# Nanobody variants against a putative addiction module antidote protein

The target is a putative addiction module antidote protein from Hyphomicrobiales, or possibly one domain of it. Its site is mostly helical, with some loop residues, and presents both acidic and hydrophobic side chains.

Target sequence: MTIKTIPYDPADDLTDEQDQVEFLAEAFASGDQKFIAAALGAVARARGMSMIAEKAGVTRPALYKALSEAGDPQLSTLLGVVHALGLRLAVEPLAHSAE

Starting nanobody (VHH): QVQLQESGGGLVQPGGSLRLSCAASGLPFIWRTMSWVRQAPGEGREWVSSISFRGALTWYADSVKGRFTIARDNVKNTLYLLMDSLKSDDTAVYYCAKVSGVRPRGEFDYWGQGTQVTVSS

Computed backbone of the complex, before any changes:
């Protein structure tokens, strides 16, 4: 019988790319910096942290730190990660009424 | 070791209302898409409703749309189902379940023990 004291990692639910996109979209919509950083970290871990770090031009330890709940990634790191994931950021006006 | 414990079921007359609760332990609840699933006596499971991890998206089966409301409180790690205009067809054991992945596609990793809802005249 296996001992089951393994911490939950959201990356375990993020094997499908469309799930990753919807997960990130909801995280960004929250406007919560800590949540956004952690969500990017989860998707980066699901995709492969070494590959994302390489494409973003940072070391793996720097990426882990930046994309933690305590992290505050520089804009260049944020953009590098988003582009490494095959995504781009866009801005939209805040909604004045329900869609 | 996530544990889900449903409560709030009971006997109610047609047209009545109930609020079901599902207390979750095992972190983080806030990262998980959650669902309510029900099973009437002698029947298979029927998906009822789902809610995304921050509540931005909700989904309902056609049979309950307009009558049931799913909600979550991520501070209390609790999922809710507000049931209004109850019908005898709503009689079932109601389960709280964690959706596999993010989008609800009918697959669940785990669920609780259920709470009985009985709607009878």
């Amino acid at each position: 019988m296996t001992i089951k004291t393994i911490p939950y990692d959201p990356a375990d639910d993020l094997t499908d790319e469309q799930d990753q996109v919807e997960f990130l979209a909801e995280a960004f919509a929250s406007g919560d910096q800590k949540f956004i950083a952690a969500a990017l970290g989860a998707v980066a871990r699901a995709r492969g942290m070494s590959m994302i770090a390489e494409k973003a031009g940072v070391t793996r330890p720097a990426l882990y730190k930046a994309l933690s709940e305590a992290g505050d990634p520089q804009l260049s790191t944020l953009l590098g990660v988003v582009h490494a994931l095959g995504l781009r950021l866009a801005v939209e006006p805040l909604a004045h009424s329900a869609e | 070791q996530v544990q889900l414990q449903e409560s709030g079921g009971g006997l109610v007359q047609p047209g009545g209302s109930l609020r079901l609760s599902c207390a979750a332990s095992g972190l983080p609840f806030i990262w998980r898409t959650m669902s309510w699933v029900r099973q009437a006596p002698g029947e298979g499971r029927e998906w009822v409703s789902s809610i995304s991890f921050r509540g931005a998206l909700t989904w309902y089966a056609d049979s309950v749309k307009g009558r049931f409301t799913i909600a979550r409180d991520n501070v209390k790690n609790t999922l809710y189902l507000l049931m209004d205009s109850l019908k005898s067809d709503d009689t079932a054991v109601y389960y709280c379940a964690k959706v596999s992945g993010v989008r609800p596609r009918g697959e669940f990793d785990y669920w609780g023990q259920g709470t009985q809802v009985t709607v009878s005249s």

Numbering is sequential along each chain and follows no antibody scheme. The binder meets the target through its loops CDR1, CDR2 and CDR3. Each trial makes one mutation in the best design so far and is compared with that design. Every rise, fall and tie, like every structure, is computed rather than measured.

## R103L

What happens when leucine replaces R103 in CDR3? The variant ranks lower, and the starting design stays.

The arginine forms salt bridges with target D16 and D19, lies against Q18 and E22, and hydrogen-bonds to D19 through the backbone. With leucine, the binder cannot be placed reliably. Losing a positive charge among these acids is the likely cause.

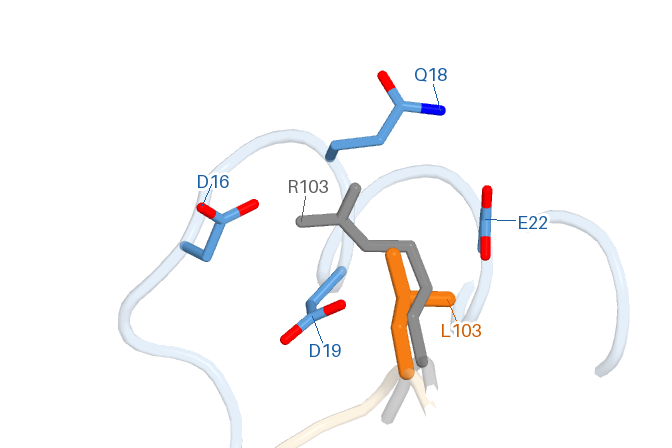
R103L laid onto the earlier design's pose, with the old side chain gray, the new one orange, and target D16, Q18, D19 and E22 blue. In every panel, a dashed line is a polar contact in that particular model; the text follows the consensus of the predictions, so the two can differ.

## R54L

How does the same substitution fare in CDR2? R54L ranks higher and becomes the best design so far.

Leucine keeps the arginine's backbone hydrogen bond to target E26 and its contacts with E26 and F35, giving up S30. Elsewhere, binder G101 gains a backbone hydrogen bond to target D13, and binder R103 settles against target D19. A nonpolar side chain may be a better neighbor for the F35 ring.

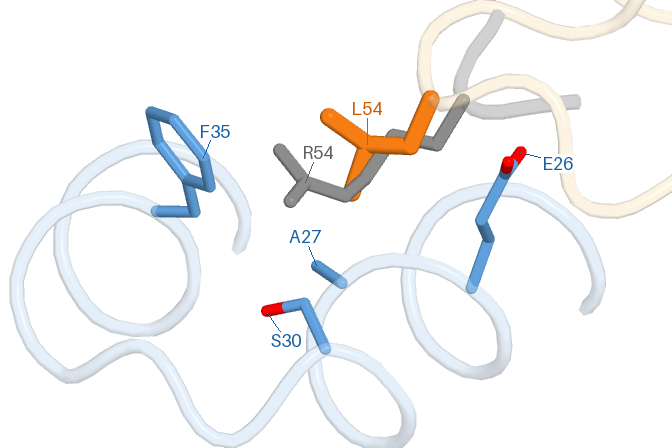
R54L beside target E26, A27, S30 and F35.

## G101V

What does valine do in place of G101 in CDR3? It ranks far lower, so glycine stays.

The glycine makes a backbone hydrogen bond to target D13, whereas the variant yields no dependable complex. A branched side chain may crowd the loop or prevent a backbone shape that glycine allows.

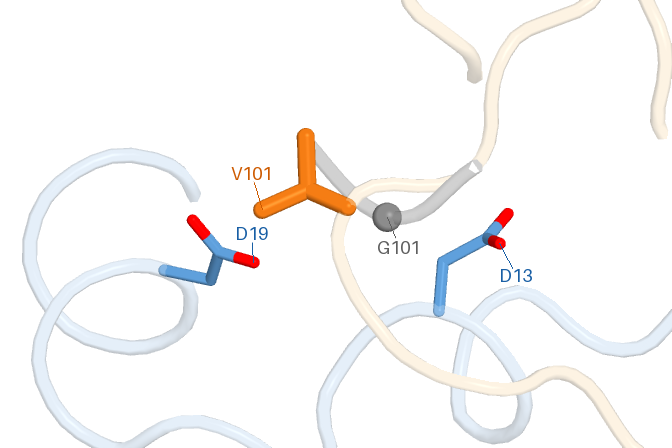
G101V laid onto the earlier design's pose, with target D13 and D19.

## S100E

How does glutamate compare with the neighboring serine, S100? The mutation ranks lower and is dropped.

Serine only grazes target D13, and the variant's placement is uncertain. Glutamate would bring a negative charge near that aspartate, so repulsion is a reasonable inference.

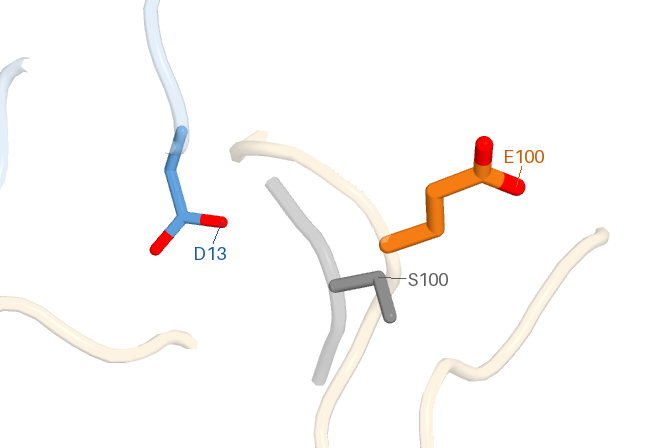
S100E near target D13.

## G55V

What follows when G55 in CDR2 becomes valine? The design ranks lower, and glycine is retained.

G55 is one of a run of binder residues with backbone hydrogen bonds to target E26. No trustworthy arrangement emerges with valine, which may distort the turn that cradles this carboxylate.

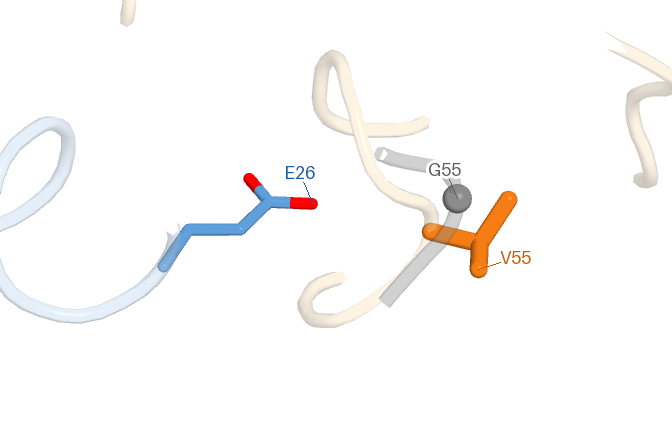
G55V next to target E26.

## R105D

What is the effect of reversing a CDR3 charge with R105D? This variant ranks far lower and is set aside.

The arginine makes a salt bridge with target D19, and with aspartate the prediction fails to settle on a complex. The mutation probably turns an attraction into a repulsion.

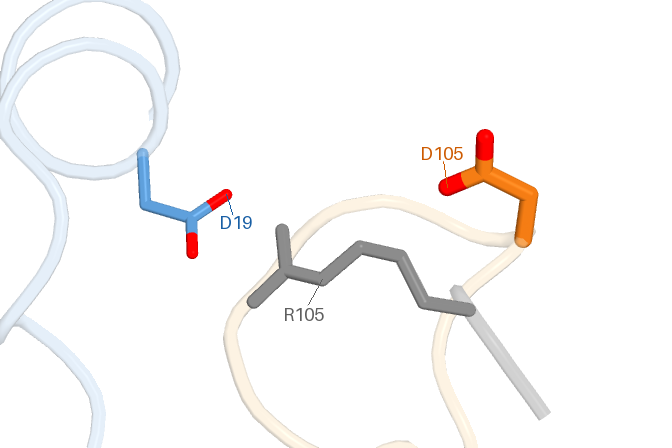
R105D with target D19.

## R103K

How does lysine fare in place of R103? It ranks lower, so arginine remains.

In the best design so far, R103 bridges to target D16 and D19, hydrogen-bonds to Q18 and rests against Q18, D19 and E22. The lysine variant has no reliable placement. Since both leucine and lysine fall short, charge alone seems insufficient: arginine's broad guanidinium group can engage several partners at once.

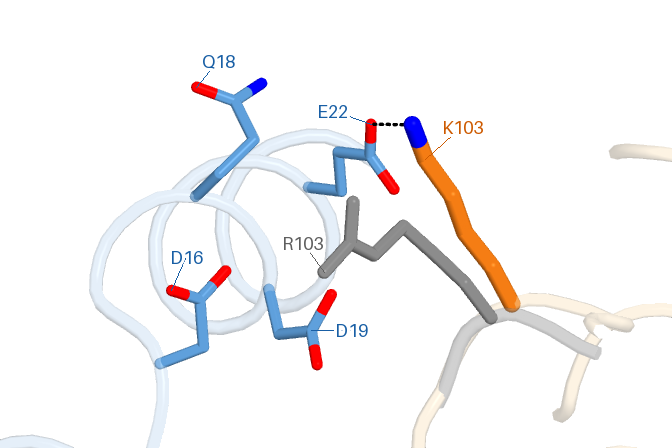
R103K among target D16, Q18, D19 and E22.

## L57Q

What comes of exchanging L57 in CDR2 for glutamine? The result ranks higher and is carried forward.

Leucine merely brushes target E22 and E26, while glutamine forms a hydrogen bond to E22. Binder R103 loses its close packing against target D19, but the new polar partnership appears to outweigh that. An amide can donate a hydrogen bond to a carboxylate, which leucine's side chain cannot.

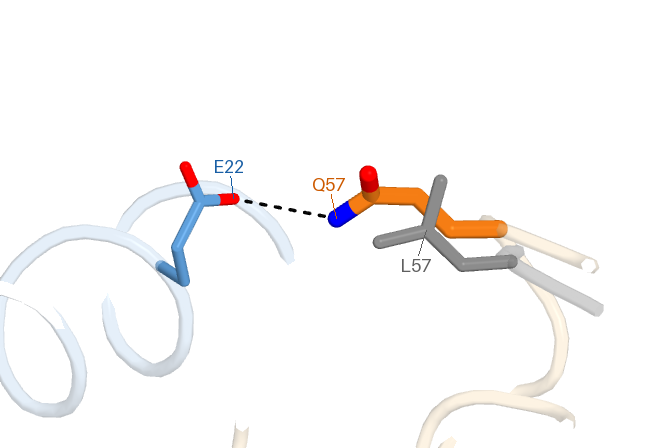
L57Q beside target E22.

## S100K

Where does lysine at binder position 100 leave the design? S100K ranks about the same, and serine is kept.

Neither residue holds a consistent contact with the target in this background. Taken with S100E, this suggests that a negative charge is unwelcome here, while a positive one finds no partner to reward it.

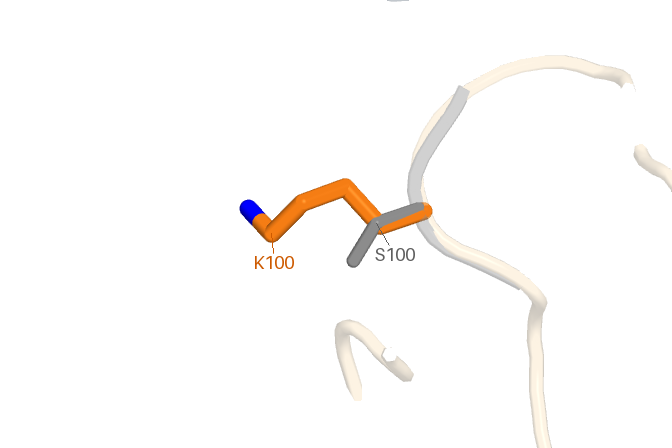
S100K, with no target residue close enough to be drawn.

## L54T

What if L54 in CDR2 becomes threonine? The variant ranks lower, leaving leucine in place.

Threonine preserves the backbone hydrogen bond to target E26 and the contacts with E26 and F35, and even adds a hydrogen bond to E26. However, binder G55 and A56 lose their backbone bonds to that glutamate, and A56 no longer rests against it. The new bond seems to come at the expense of a better network.

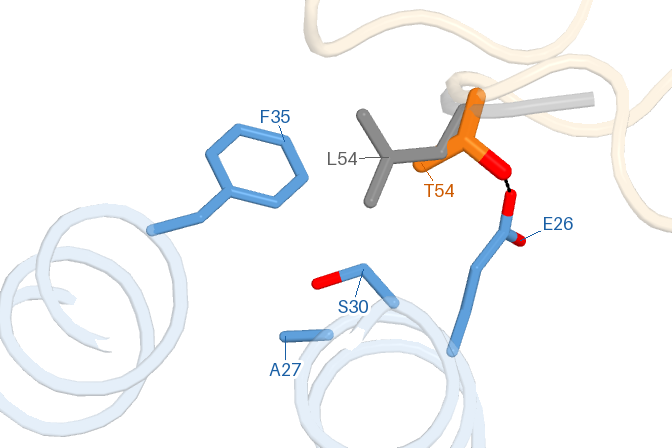
L54T with target E26, A27, S30 and F35.

## I30W

How does the design respond to tryptophan in place of I30 in CDR1? It ranks lower, and isoleucine stays.

Isoleucine sits against target F35, whereas tryptophan contacts target E69 instead. The larger ring may not fit the original spot, and so trades a hydrophobic partner for a charged one.

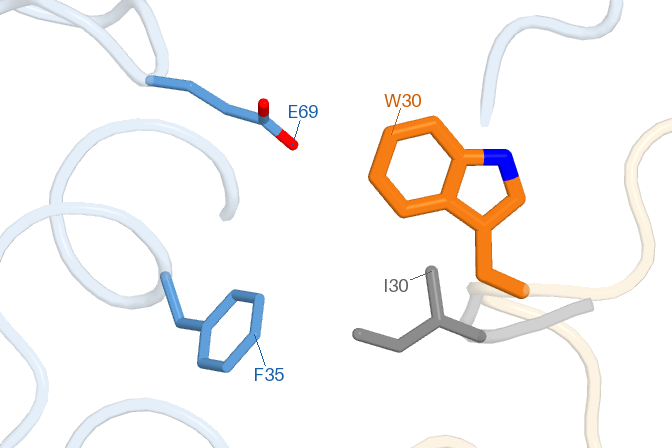
I30W with target F35 and E69.

## W31L

What happens when W31 in CDR1 is changed to leucine? The mutant ranks far lower and is discarded.

Tryptophan spans a hydrophobic patch made of target Y8, P10, F23, F35 and A38. With leucine, the binder's position becomes doubtful. Although also nonpolar, leucine is probably too small to cover this surface.

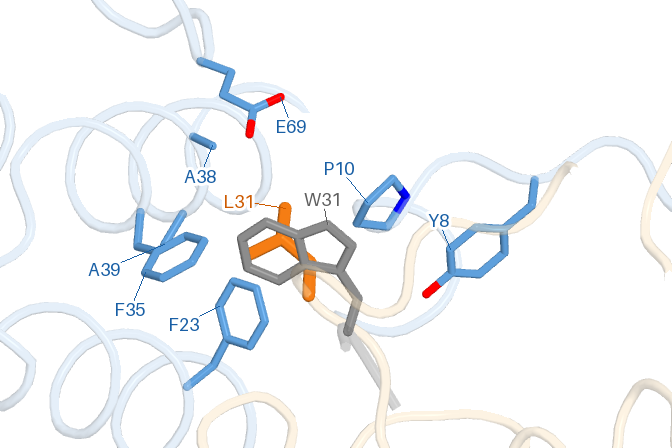
W31L with target Y8, P10, F23, F35, A38, A39 and E69.

## S52R

How does arginine do in place of S52 in CDR2? S52R ranks far lower, so serine remains.

The serine hydrogen-bonds to target E26, and the variant gives no convincing complex. Arginine complements glutamate in charge, but there is probably no room for it where a small hydroxyl fits.

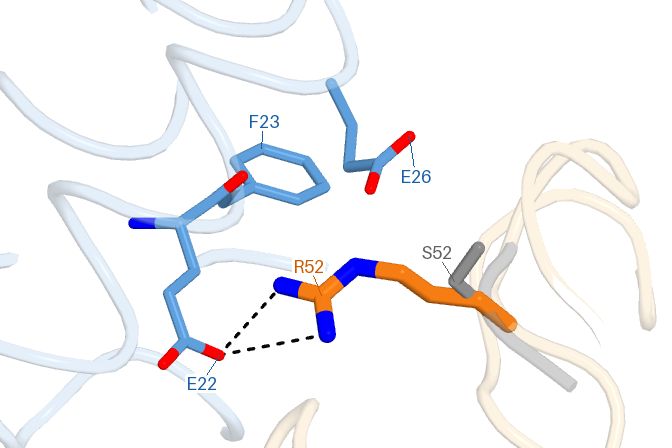
S52R near target E22, F23 and E26.

## R32F

What does phenylalanine do in place of R32 in CDR1? It ranks higher, giving a new best design so far.

Both side chains lie against target Y8, and the mutation also brings binder P28 back against that tyrosine, a contact seen in the starting design. An aromatic ring plausibly suits this edge of the hydrophobic patch better than a flexible, charged chain.

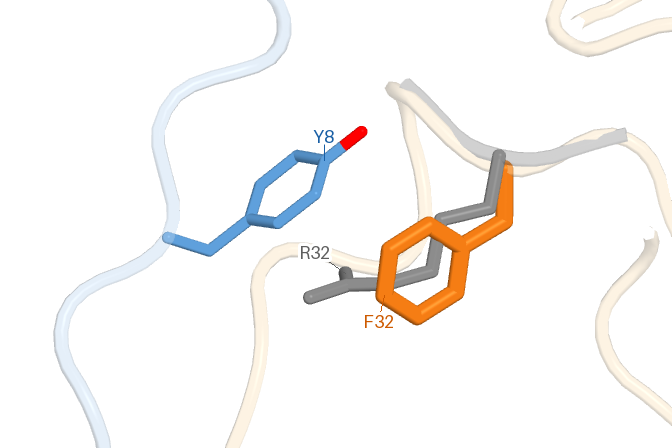
R32F beside target Y8.

## W31L alongside F32

With F32 now in the binder, how does W31L fare? Again it ranks far lower, and tryptophan is kept.

W31 still covers target Y8, P10, F23, F35 and A38, and the leucine variant still cannot be positioned with confidence. The neighboring phenylalanine apparently cannot stand in for the lost ring.

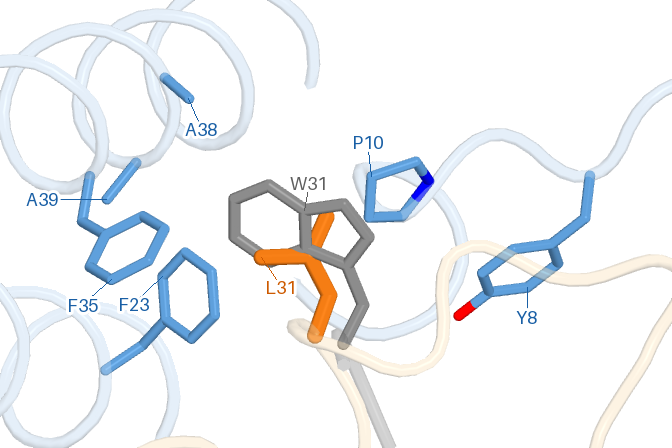
W31L with target Y8, P10, F23, F35, A38 and A39.

## F53M

What results from replacing F53 in CDR2 with methionine? The design ranks higher, and the mutation is kept.

Going into this trial, the phenylalanine touches target F23 and E26, though in the starting design it also reaches F35. Methionine contacts F23, E26 and F35 together. Its flexible, nonpolar chain may fit between the target's rings more easily than a rigid ring does.

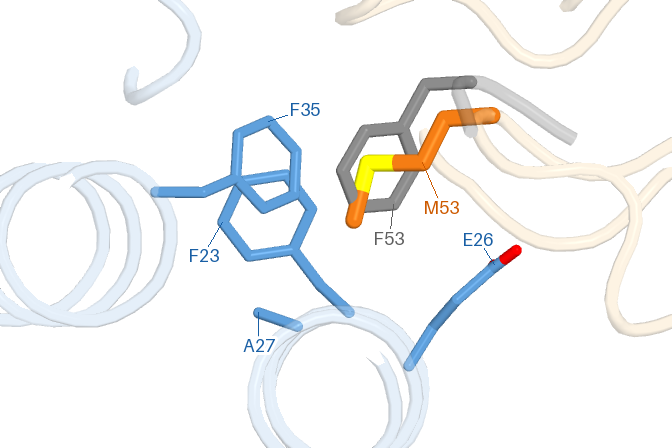
F53M among target F23, E26, A27 and F35.

## R32F/F53M/L54 and Q57 together

The best design overall is R32F/F53M/R54L/L57Q. It ranks far higher than the start, and its interface is predicted with confidence.

Final sequence: QVQLQESGGGLVQPGGSLRLSCAASGLPFIWFTMSWVRQAPGEGREWVSSISMLGAQTWYADSVKGRFTIARDNVKNTLYLLMDSLKSDDTAVYYCAKVSGVRPRGEFDYWGQGTQVTVSS

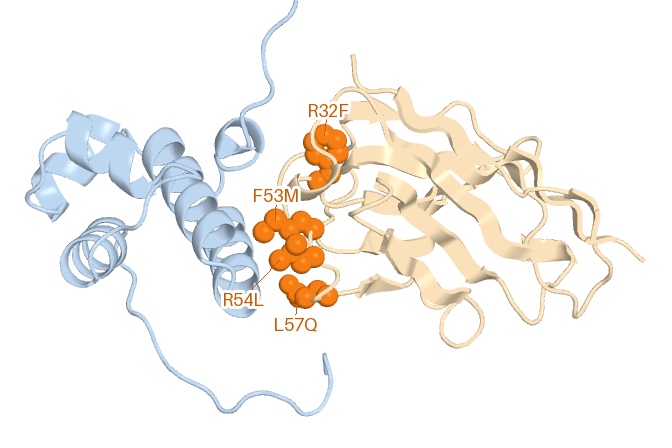
The whole final complex, with the target pale blue, the binder pale orange and the side chains that differ from the start as orange spheres.

## What this target wants from a binder

Over the hydrophobic patch around target Y8, F23 and F35, the predictions favor tryptophan at binder position 31, surrounded by nonpolar I30, F32, M53 and L54. Size matters as well as character: avoid shrinking W31 to leucine or enlarging I30 to tryptophan.

Around target E26, they favor a compact CDR2 turn, with a small hydroxyl at 52, glycine at 55 and backbone hydrogen bonds from 54 through 56. Glutamine at 57 adds a partner for target E22. Avoid extra bulk at 52 or 55, and new hydrogen bonds that displace existing ones.

At target D13, D16 and D19, they favor a positively charged CDR3, with arginine at 103 and 105 and glycine at 101. Binder K98 and V102 also make contacts here, though neither is varied. Avoid acids at 100 and 105, and expect added positive charge to help only where it has both room and a partner.